Q: The target is 2-amino-4-hydroxy-6-hydroxymethyldihydropteridine pyrophosphokinase from Bacteroidota.

Target sequence: MVKLSHTSGTMHALLLLGSNQGDAYALLQSAISSLSAEMALIEQGSVYQTAAWGFEGPPFLNQVIEVRFKGSAHALLATCLAIEVQHGRVRNPAVEGYESRSMDIDILLIANEVVDSETLKVPHPRMLERRFVMLPLAEKWSSWTHPLKNQHIAALFLACKDEIDVDLWENLNTFKA

Starting minibinder: MDPYARYLSPRDYRRYQRYRQQGYSPLQALFAQRNLERRRSGRLSERAQQLDRRVFQKILAAQ

Predicted complex (target, then binder):
Amino acid sequence: MVKLSHTSGTMHALLLLGSNQGDAYALLQSAISSLSAEMALIEQGSVYQTAAWGFEGPPFLNQVIEVRFKGSAHALLATCLAIEVQHGRVRNPAVEGYESRSMDIDILLIANEVVDSETLKVPHPRMLERRFVMLPLAEKWSSWTHPLKNQHIAALFLACKDEIDVDLWENLNTFKA
Amino acid sequence: MDPYARYLSPRDYRRYQRYRQQGYSPLQALFAQRNLERRRSGRLSERAQQLDRRVFQKILAAQ
């Protein structure tokens, strides 16, 4: 059965936002605000924290969001890349070639689309092996289908073998939990 | 063939099958088998295991 709302010139996408630099939570919210200026924000997942090994850097905060956008998958990619640049590609002038990022925006799924181009692969090629992706997806998008596996996110999450610790990130206002 | 057979070791698949024979749905049997293995390994913290259970309850509610 074809859903008319999904073919009316808009599509839904699941995006994974990540940051481990500066005030990572503030950066996530700023990127979401920038995305919301370009497209409809449909749903926000919980914020999750991945424990860092040793002292190599602060932990990552990750968040999945659902958006509804117009245009091509590559246009969506271009918007995401522009927002990443706005939020912190940092060159260190003292070190030639050095570049760090304070914000990553990955496209995980675009409805039932499969994209396989030089610059964009959808579904994201490594999503199914990563617990920090699959656990947040299963929280709110368990009924979505991965179009290459032809299987619900619920089952794919339970099949995910990655055992890295992923925790719910909680702010000071914990009585809402 | 069960679609999850390639993802489970023979021992884990036998445990999965025992849960299925007890009436567990495929998702419930998969979670039960995986949860027991992860608790025995100790690689996930207690907080992370509680989170898995909360997410699994949301999965069941969405069925």

A: All structures and binding effects here are predicted from modelled interfaces, not measured.

Q: The first round is F56Y. Phe56, in the binder's third helix, rests against the target's Leu158. Is predicted binding enhanced by this variant?

A: No, it is greatly diminished, and the parent sequence stays. The variant has no reliable modelled pose. Tyrosine adds only a hydroxyl, so this greasy spot may have no room or partner for a polar group.

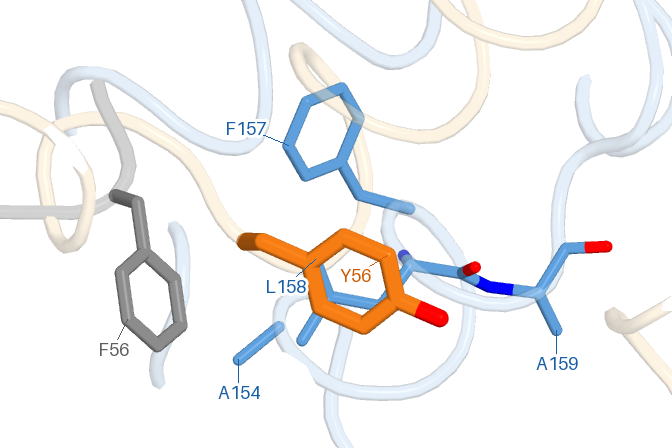
F56Y overlaid on the parent's pose near target Phe157 and Leu158, with the old side chain gray, the new one orange and target residues blue. In every panel, a dashed line is a polar contact in that particular model; only those that persist from model to model count as bonds in the text.

Q: Loop residue Tyr7 lies against the target's Ala159 and Lys161, and its backbone hydrogen-bonds to that lysine. Should Y7S be considered a predicted gain-of-binding variant?

A: Yes, it gains binding in the model and becomes the parent sequence. Ser7 hydrogen-bonds to target Gln151. The binder's Pro3 and Arg6 also reach Gln151, and Arg6 bonds to the target's Asn150 backbone, while Tyr4 and Leu27 give up hydrophobic contacts. The smaller residue probably lets the loop settle against this polar patch.

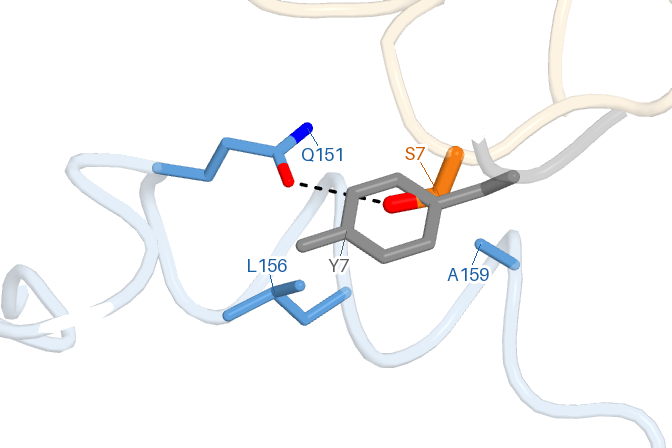
Y7S with the old binder overlaid on the new pose, near target Gln151, Leu156 and Ala159.

Q: Val55, in the third helix, nestles among the target's Leu135, Ala138 and Phe157. True or false: relative to the parent sequence, V55F would favor predicted binding.

A: False; it is expected to disfavor binding strongly, and valine stays. No dependable pose emerges. The pocket is hydrophobic, but a phenyl ring is probably too large for it.

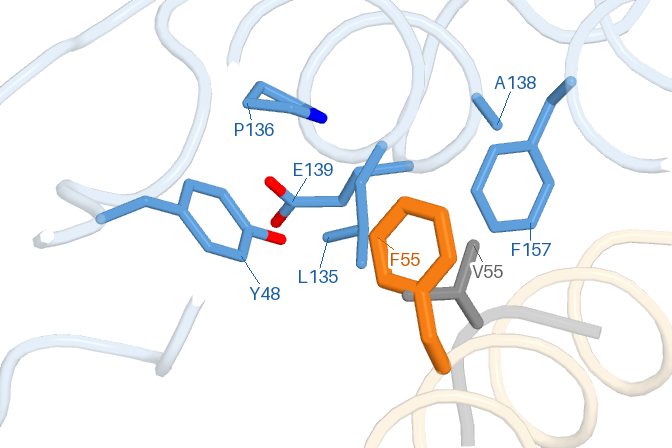
V55F beside target residues including Leu135, Ala138 and Phe157.

Q: Leu44, in the loop before the third helix, now only grazes the target's Glu163. How would L44H change the modelled engagement?

A: It weakens predicted engagement sharply and is dropped. The complex cannot be modelled with confidence. So light a contact hardly explains this, though a rigid ring may suit the loop less well than leucine.

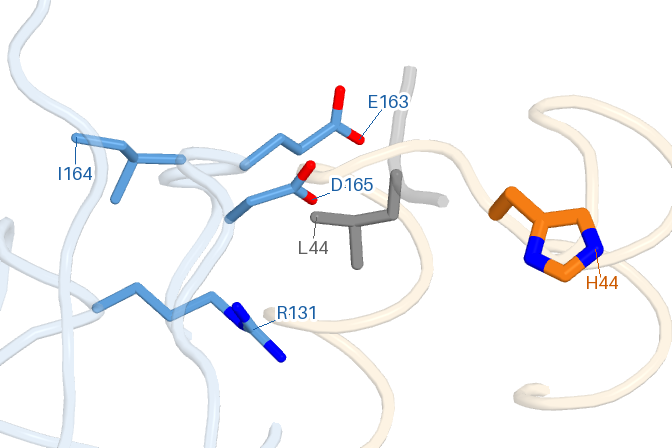
L44H overlaid on the parent's pose near target Arg131, Glu163 and Asp165.

Q: L44Y replaces the same leucine, with its light touch on target Glu163. Is predicted binding enhanced?

A: No, it is diminished, so leucine remains. Tyr44 lies against the target's Arg131 and Glu163 and hydrogen-bonds to the arginine, but binder Lys58 loses its salt bridge to target Glu139. Both rings tried here fare worse than leucine, perhaps because they disturb how the adjoining helix sits.

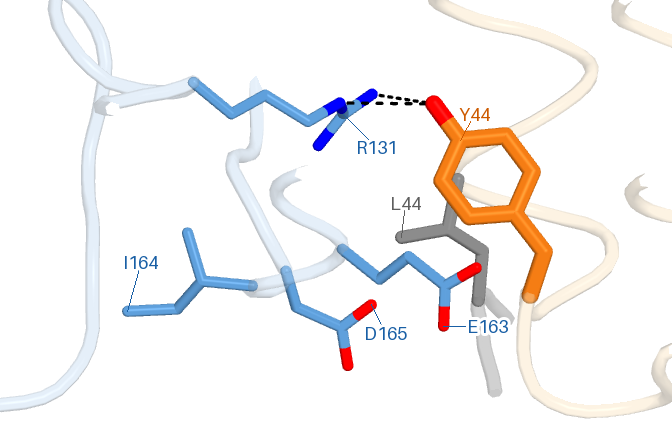
L44Y beside target Arg131, Glu163, Ile164 and Asp165.

Q: Asp52, in the third helix, forms a salt bridge with the target's Arg131. Should D52N be considered a gain-of-binding variant in the model?

A: No, it loses a great deal of predicted binding and is discarded. Asn52 still hydrogen-bonds to Arg131, but the binder shifts. It picks up some packing elsewhere, while its Pro3 and Arg6 lose their hold around target Gln151. Asparagine is nearly the same shape as aspartate, so the negative charge is probably what anchors this helix.

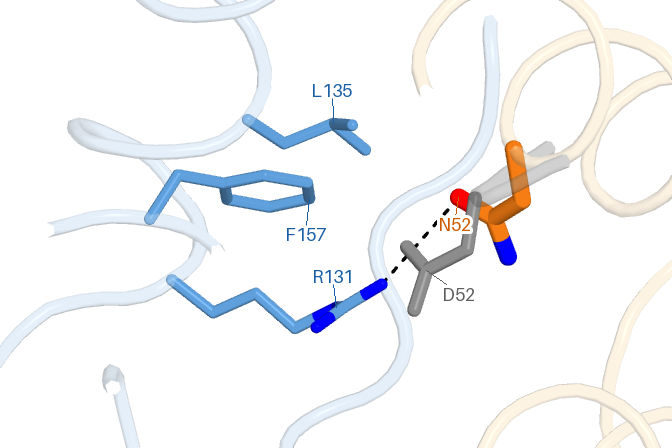
D52N beside target Arg131, Leu135 and Phe157.

Q: Loop residue Ser45 just brushes the target's Asp165. True or false: S45H would favor predicted binding over the parent sequence.

A: False; it would be expected to disfavor binding, so serine is kept. His45 gets no better grip on Asp165, and binder Arg38 loses its hydrogen bond to the target's Cys160 backbone. The larger side chain may nudge this region out of position.

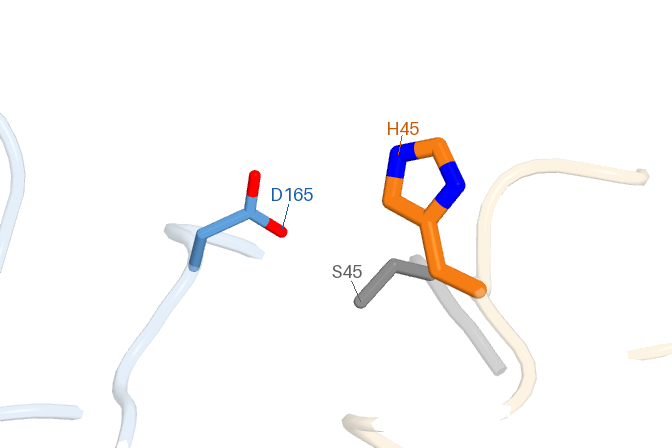
S45H beside target Asp165.

Q: Arg6, in the opening loop, hydrogen-bonds to the backbone of the target's Lys149 and Asn150 and leans on Gln151. How would R6I change engagement in the model?

A: It weakens predicted engagement and is not kept. Ile6 makes only glancing contact with Lys149 and Gln151. A short hydrocarbon side chain cannot donate hydrogen bonds to backbone carbonyls, which likely accounts for the loss.

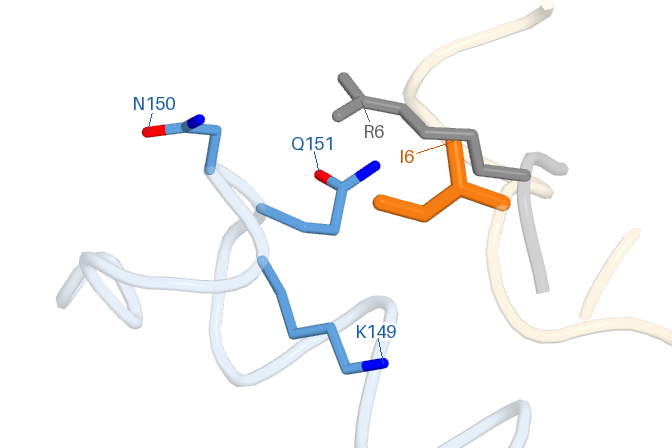
R6I beside target Lys149, Asn150 and Gln151.

Q: Tyr4, in the same loop, skims the target's Gln151 and Ala155. Is predicted binding enhanced by Y4E?

A: No, it is essentially unaltered, and the parent sequence stands. Glu4 hydrogen-bonds to Gln151 through its own backbone. Any residue could offer that backbone, so the side chain seems to matter little here.

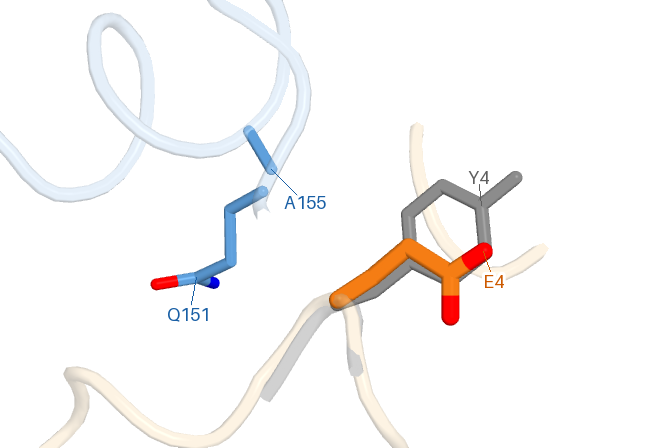
Y4E beside target Gln151 and Ala155.

Q: Loop residue Ser9 has no lasting contact with the target. Should S9D be considered a predicted gain-of-binding variant?

A: Yes, it gains binding in the model and joins Y7S in the parent sequence. Asp9 forms a salt bridge with the target's Lys161. The likely benefit is that an idle position now pairs with a nearby positive charge without sacrificing another contact.

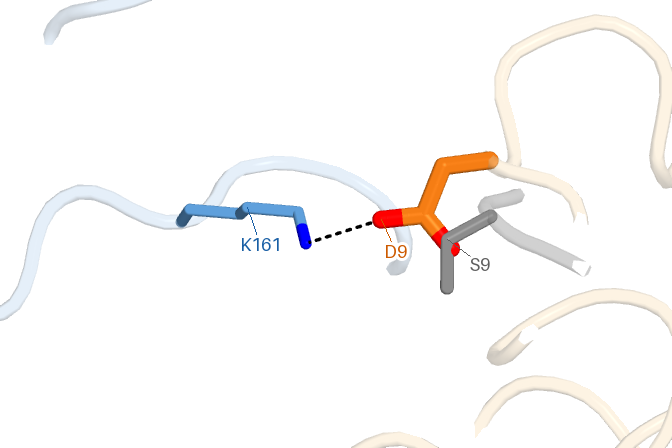
S9D beside target Lys161.

Q: Ala5, also in the opening loop, is only marginally in contact with the target's Gln151. True or false: A5T would favor predicted binding.

A: False; the prediction is that it disfavors binding, and alanine stays. Thr5 touches Gln151 just as faintly, so the contacts do not explain the drop.

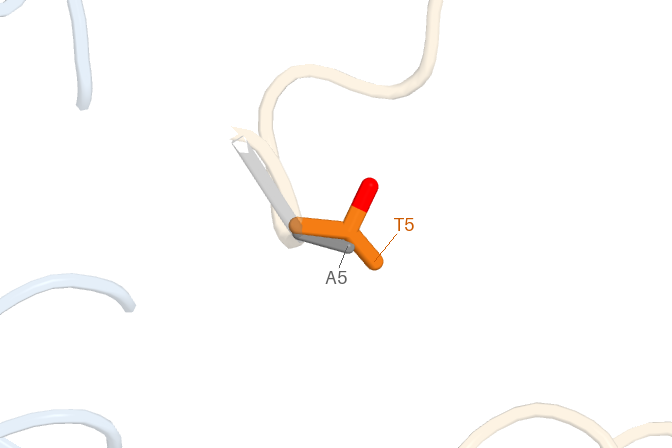
A5T, with no target residue close enough to be drawn.

Q: Arg34, in the second helix, lies against the target's Phe157 and Leu158, close to the positive charge of target Arg131. How would R34Q change the modelled engagement?

A: It strengthens predicted engagement and enters the parent sequence. Gln34 keeps the contact with Leu158 and hydrogen-bonds to the target backbone at Phe157, Leu158 and Cys160. A neutral amide plausibly removes the repulsion from Arg131 while satisfying the backbone groups exposed where a target helix ends.

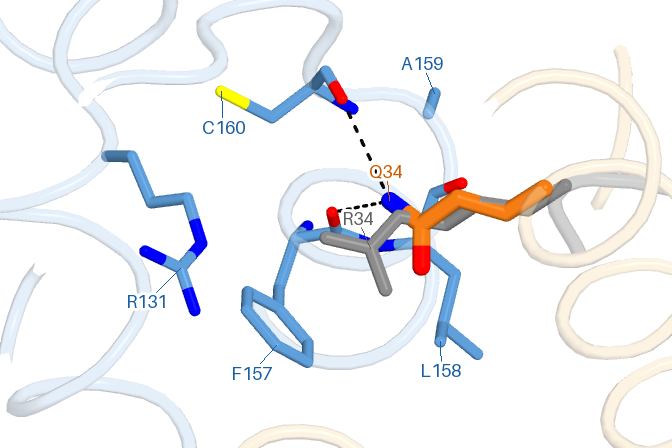
R34Q beside target Arg131 and the stretch from Phe157 to Cys160.

Q: Ser25, in the loop before the second helix, makes no consistent contact with the target. Is predicted binding enhanced by S25P?

A: No, it is about the same, and the substitution is not adopted. Pro25 also stays clear of the target, and the loop appears to tolerate its stiffness.

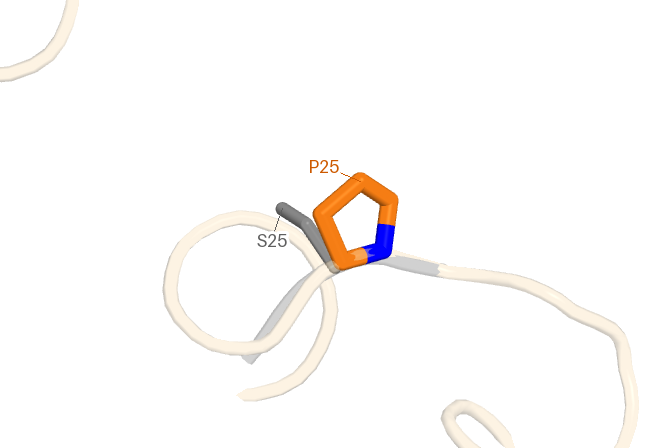
S25P, with no target residue near enough to be shown.

Q: Ala48, in the third helix, hydrogen-bonds through its backbone to the target's Arg131. Should A48M be considered a gain-of-binding variant in the model?

A: No, it loses predicted binding, so alanine is retained. Met48 lies against Arg131 in place of that bond. Binder Leu44, which in this parent sequence rests on target Arg131 and Glu163, loses both contacts, and binder Ser45 loses a hydrogen bond to target Asp165. The added bulk seems to push the neighboring loop away.

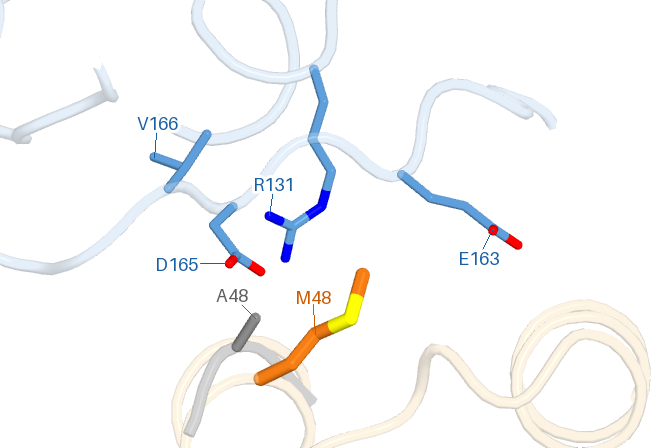
A48M beside target Arg131, Glu163, Asp165 and Val166.

Q: Phe31, in the second helix, sits against the target's Leu158. True or false: relative to the parent sequence, F31K would favor predicted binding.

A: False; it is expected to disfavor binding heavily and is set aside. No trustworthy pose is found. Losing the ring probably strips hydrophobic cover from Leu158, and may also loosen the packing between the binder's own helices.

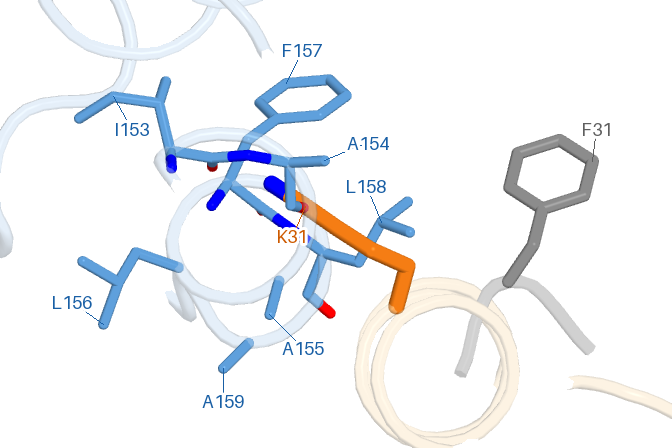
F31K overlaid on the parent's pose, beside the target stretch from Ile153 to Ala159.

Q: Gln28, in the same helix, has no regular contact with the target. How would Q28H change engagement in the model?

A: It leaves predicted engagement essentially unchanged, so the parent sequence stays. His28 does not engage the target either. Binder Gln33 gains a hydrogen bond to the target's Leu158 backbone, with no evident net benefit.

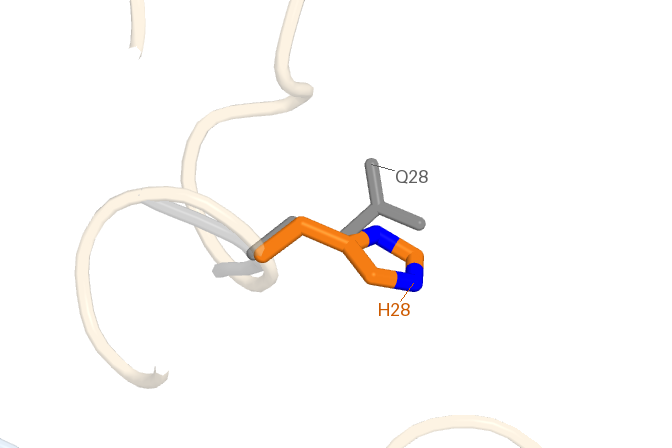
Q28H, with no target residue within drawing range.

Q: Gln34 hydrogen-bonds to the target backbone at Phe157, Leu158 and Cys160, and rests on Leu158. Is predicted binding enhanced by Q34V?

A: No, it is severely diminished, and glutamine stays. Val34 scarcely reaches Leu158, and its side chain cannot hydrogen-bond. The binder's Ser7, Arg38 and Ser41 also lose hydrogen bonds, to target Gln151, Asp162 and Glu163 respectively. Removing arginine's charge is apparently not enough: the position seems to need glutamine's reach and polar tip as well.

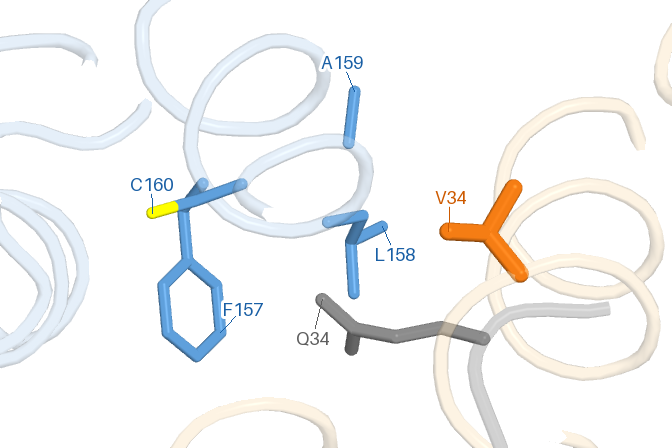
Q34V beside target Phe157, Leu158, Ala159 and Cys160.

Q: F31N returns to the phenylalanine lying against the target's Leu158. Should it be considered a predicted gain-of-binding variant?

A: No, it loses much of its predicted binding, and phenylalanine is kept. Again the pose is too uncertain to interpret. Neutral asparagine fares poorly just as charged lysine does, which points to loss of the large hydrophobic ring as the shared cause.

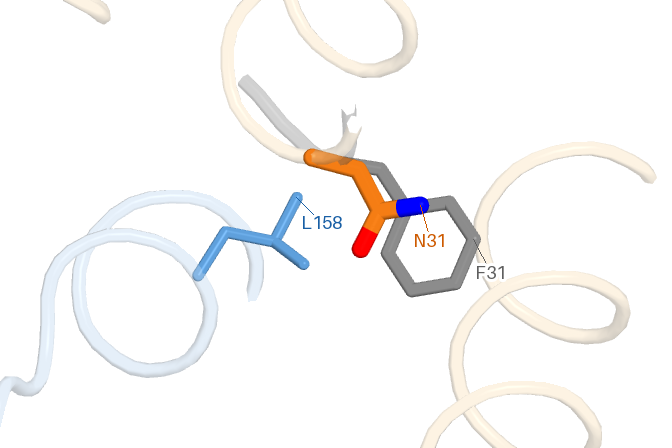
F31N beside target Leu158.

Q: Which design comes out best overall?

A: The one carrying Y7S+S9D+R34Q. Its predicted binding is far better than that of the starting design, and its interface is modelled with confidence.

Final sequence: MDPYARSLDPRDYRRYQRYRQQGYSPLQALFAQQNLERRRSGRLSERAQQLDRRVFQKILAAQ

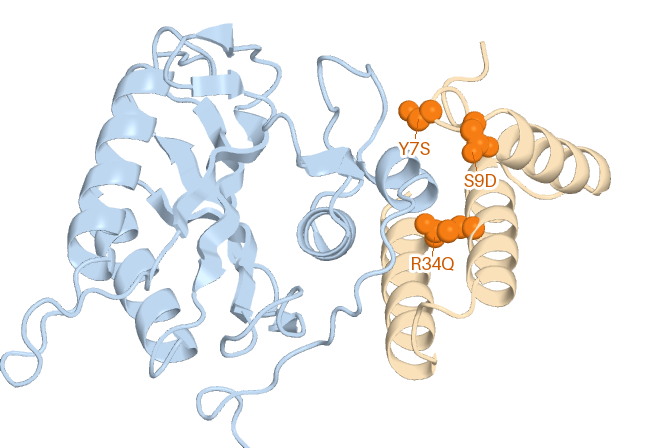
The whole final complex, with the target pale blue, the binder pale orange and the side chains that differ from the start as orange spheres.

Q: What does this target want from a binder?

A: The predictions favor a closely fitted hydrophobic center. The binder's Phe31 and Phe56, along with Leu30, cover target Leu158, while compact Val55 fits among target Leu135, Ala138 and Phe157. Binder Leu51 and Ile59 extend that surface, though neither is varied here.

Around it, they favor polar groups matched to the target. Binder Asp52 pairs with target Arg131, binder Asp9 with target Lys161, and neutral Gln34 with the target backbone from Phe157 to Cys160. The binder's Arg6 and small Ser7 hold the target loop around Asn150 and Gln151. Salt bridges from binder Arg38 and Arg43 to target Glu163, and from binder Lys58 to target Glu139, complete the rim, although these positions are also untested.

On the binder, the predictions argue against polar replacements at 31 and 56, rings at 44, extra bulk at 5, 45, 48 and 55, and loss of the charge at 52. They also disfavor short hydrophobic side chains at 6 and 34, and prefer glutamine to a positive charge at 34. Positions 4, 25 and 28 accept the substitutions tried with little predicted effect.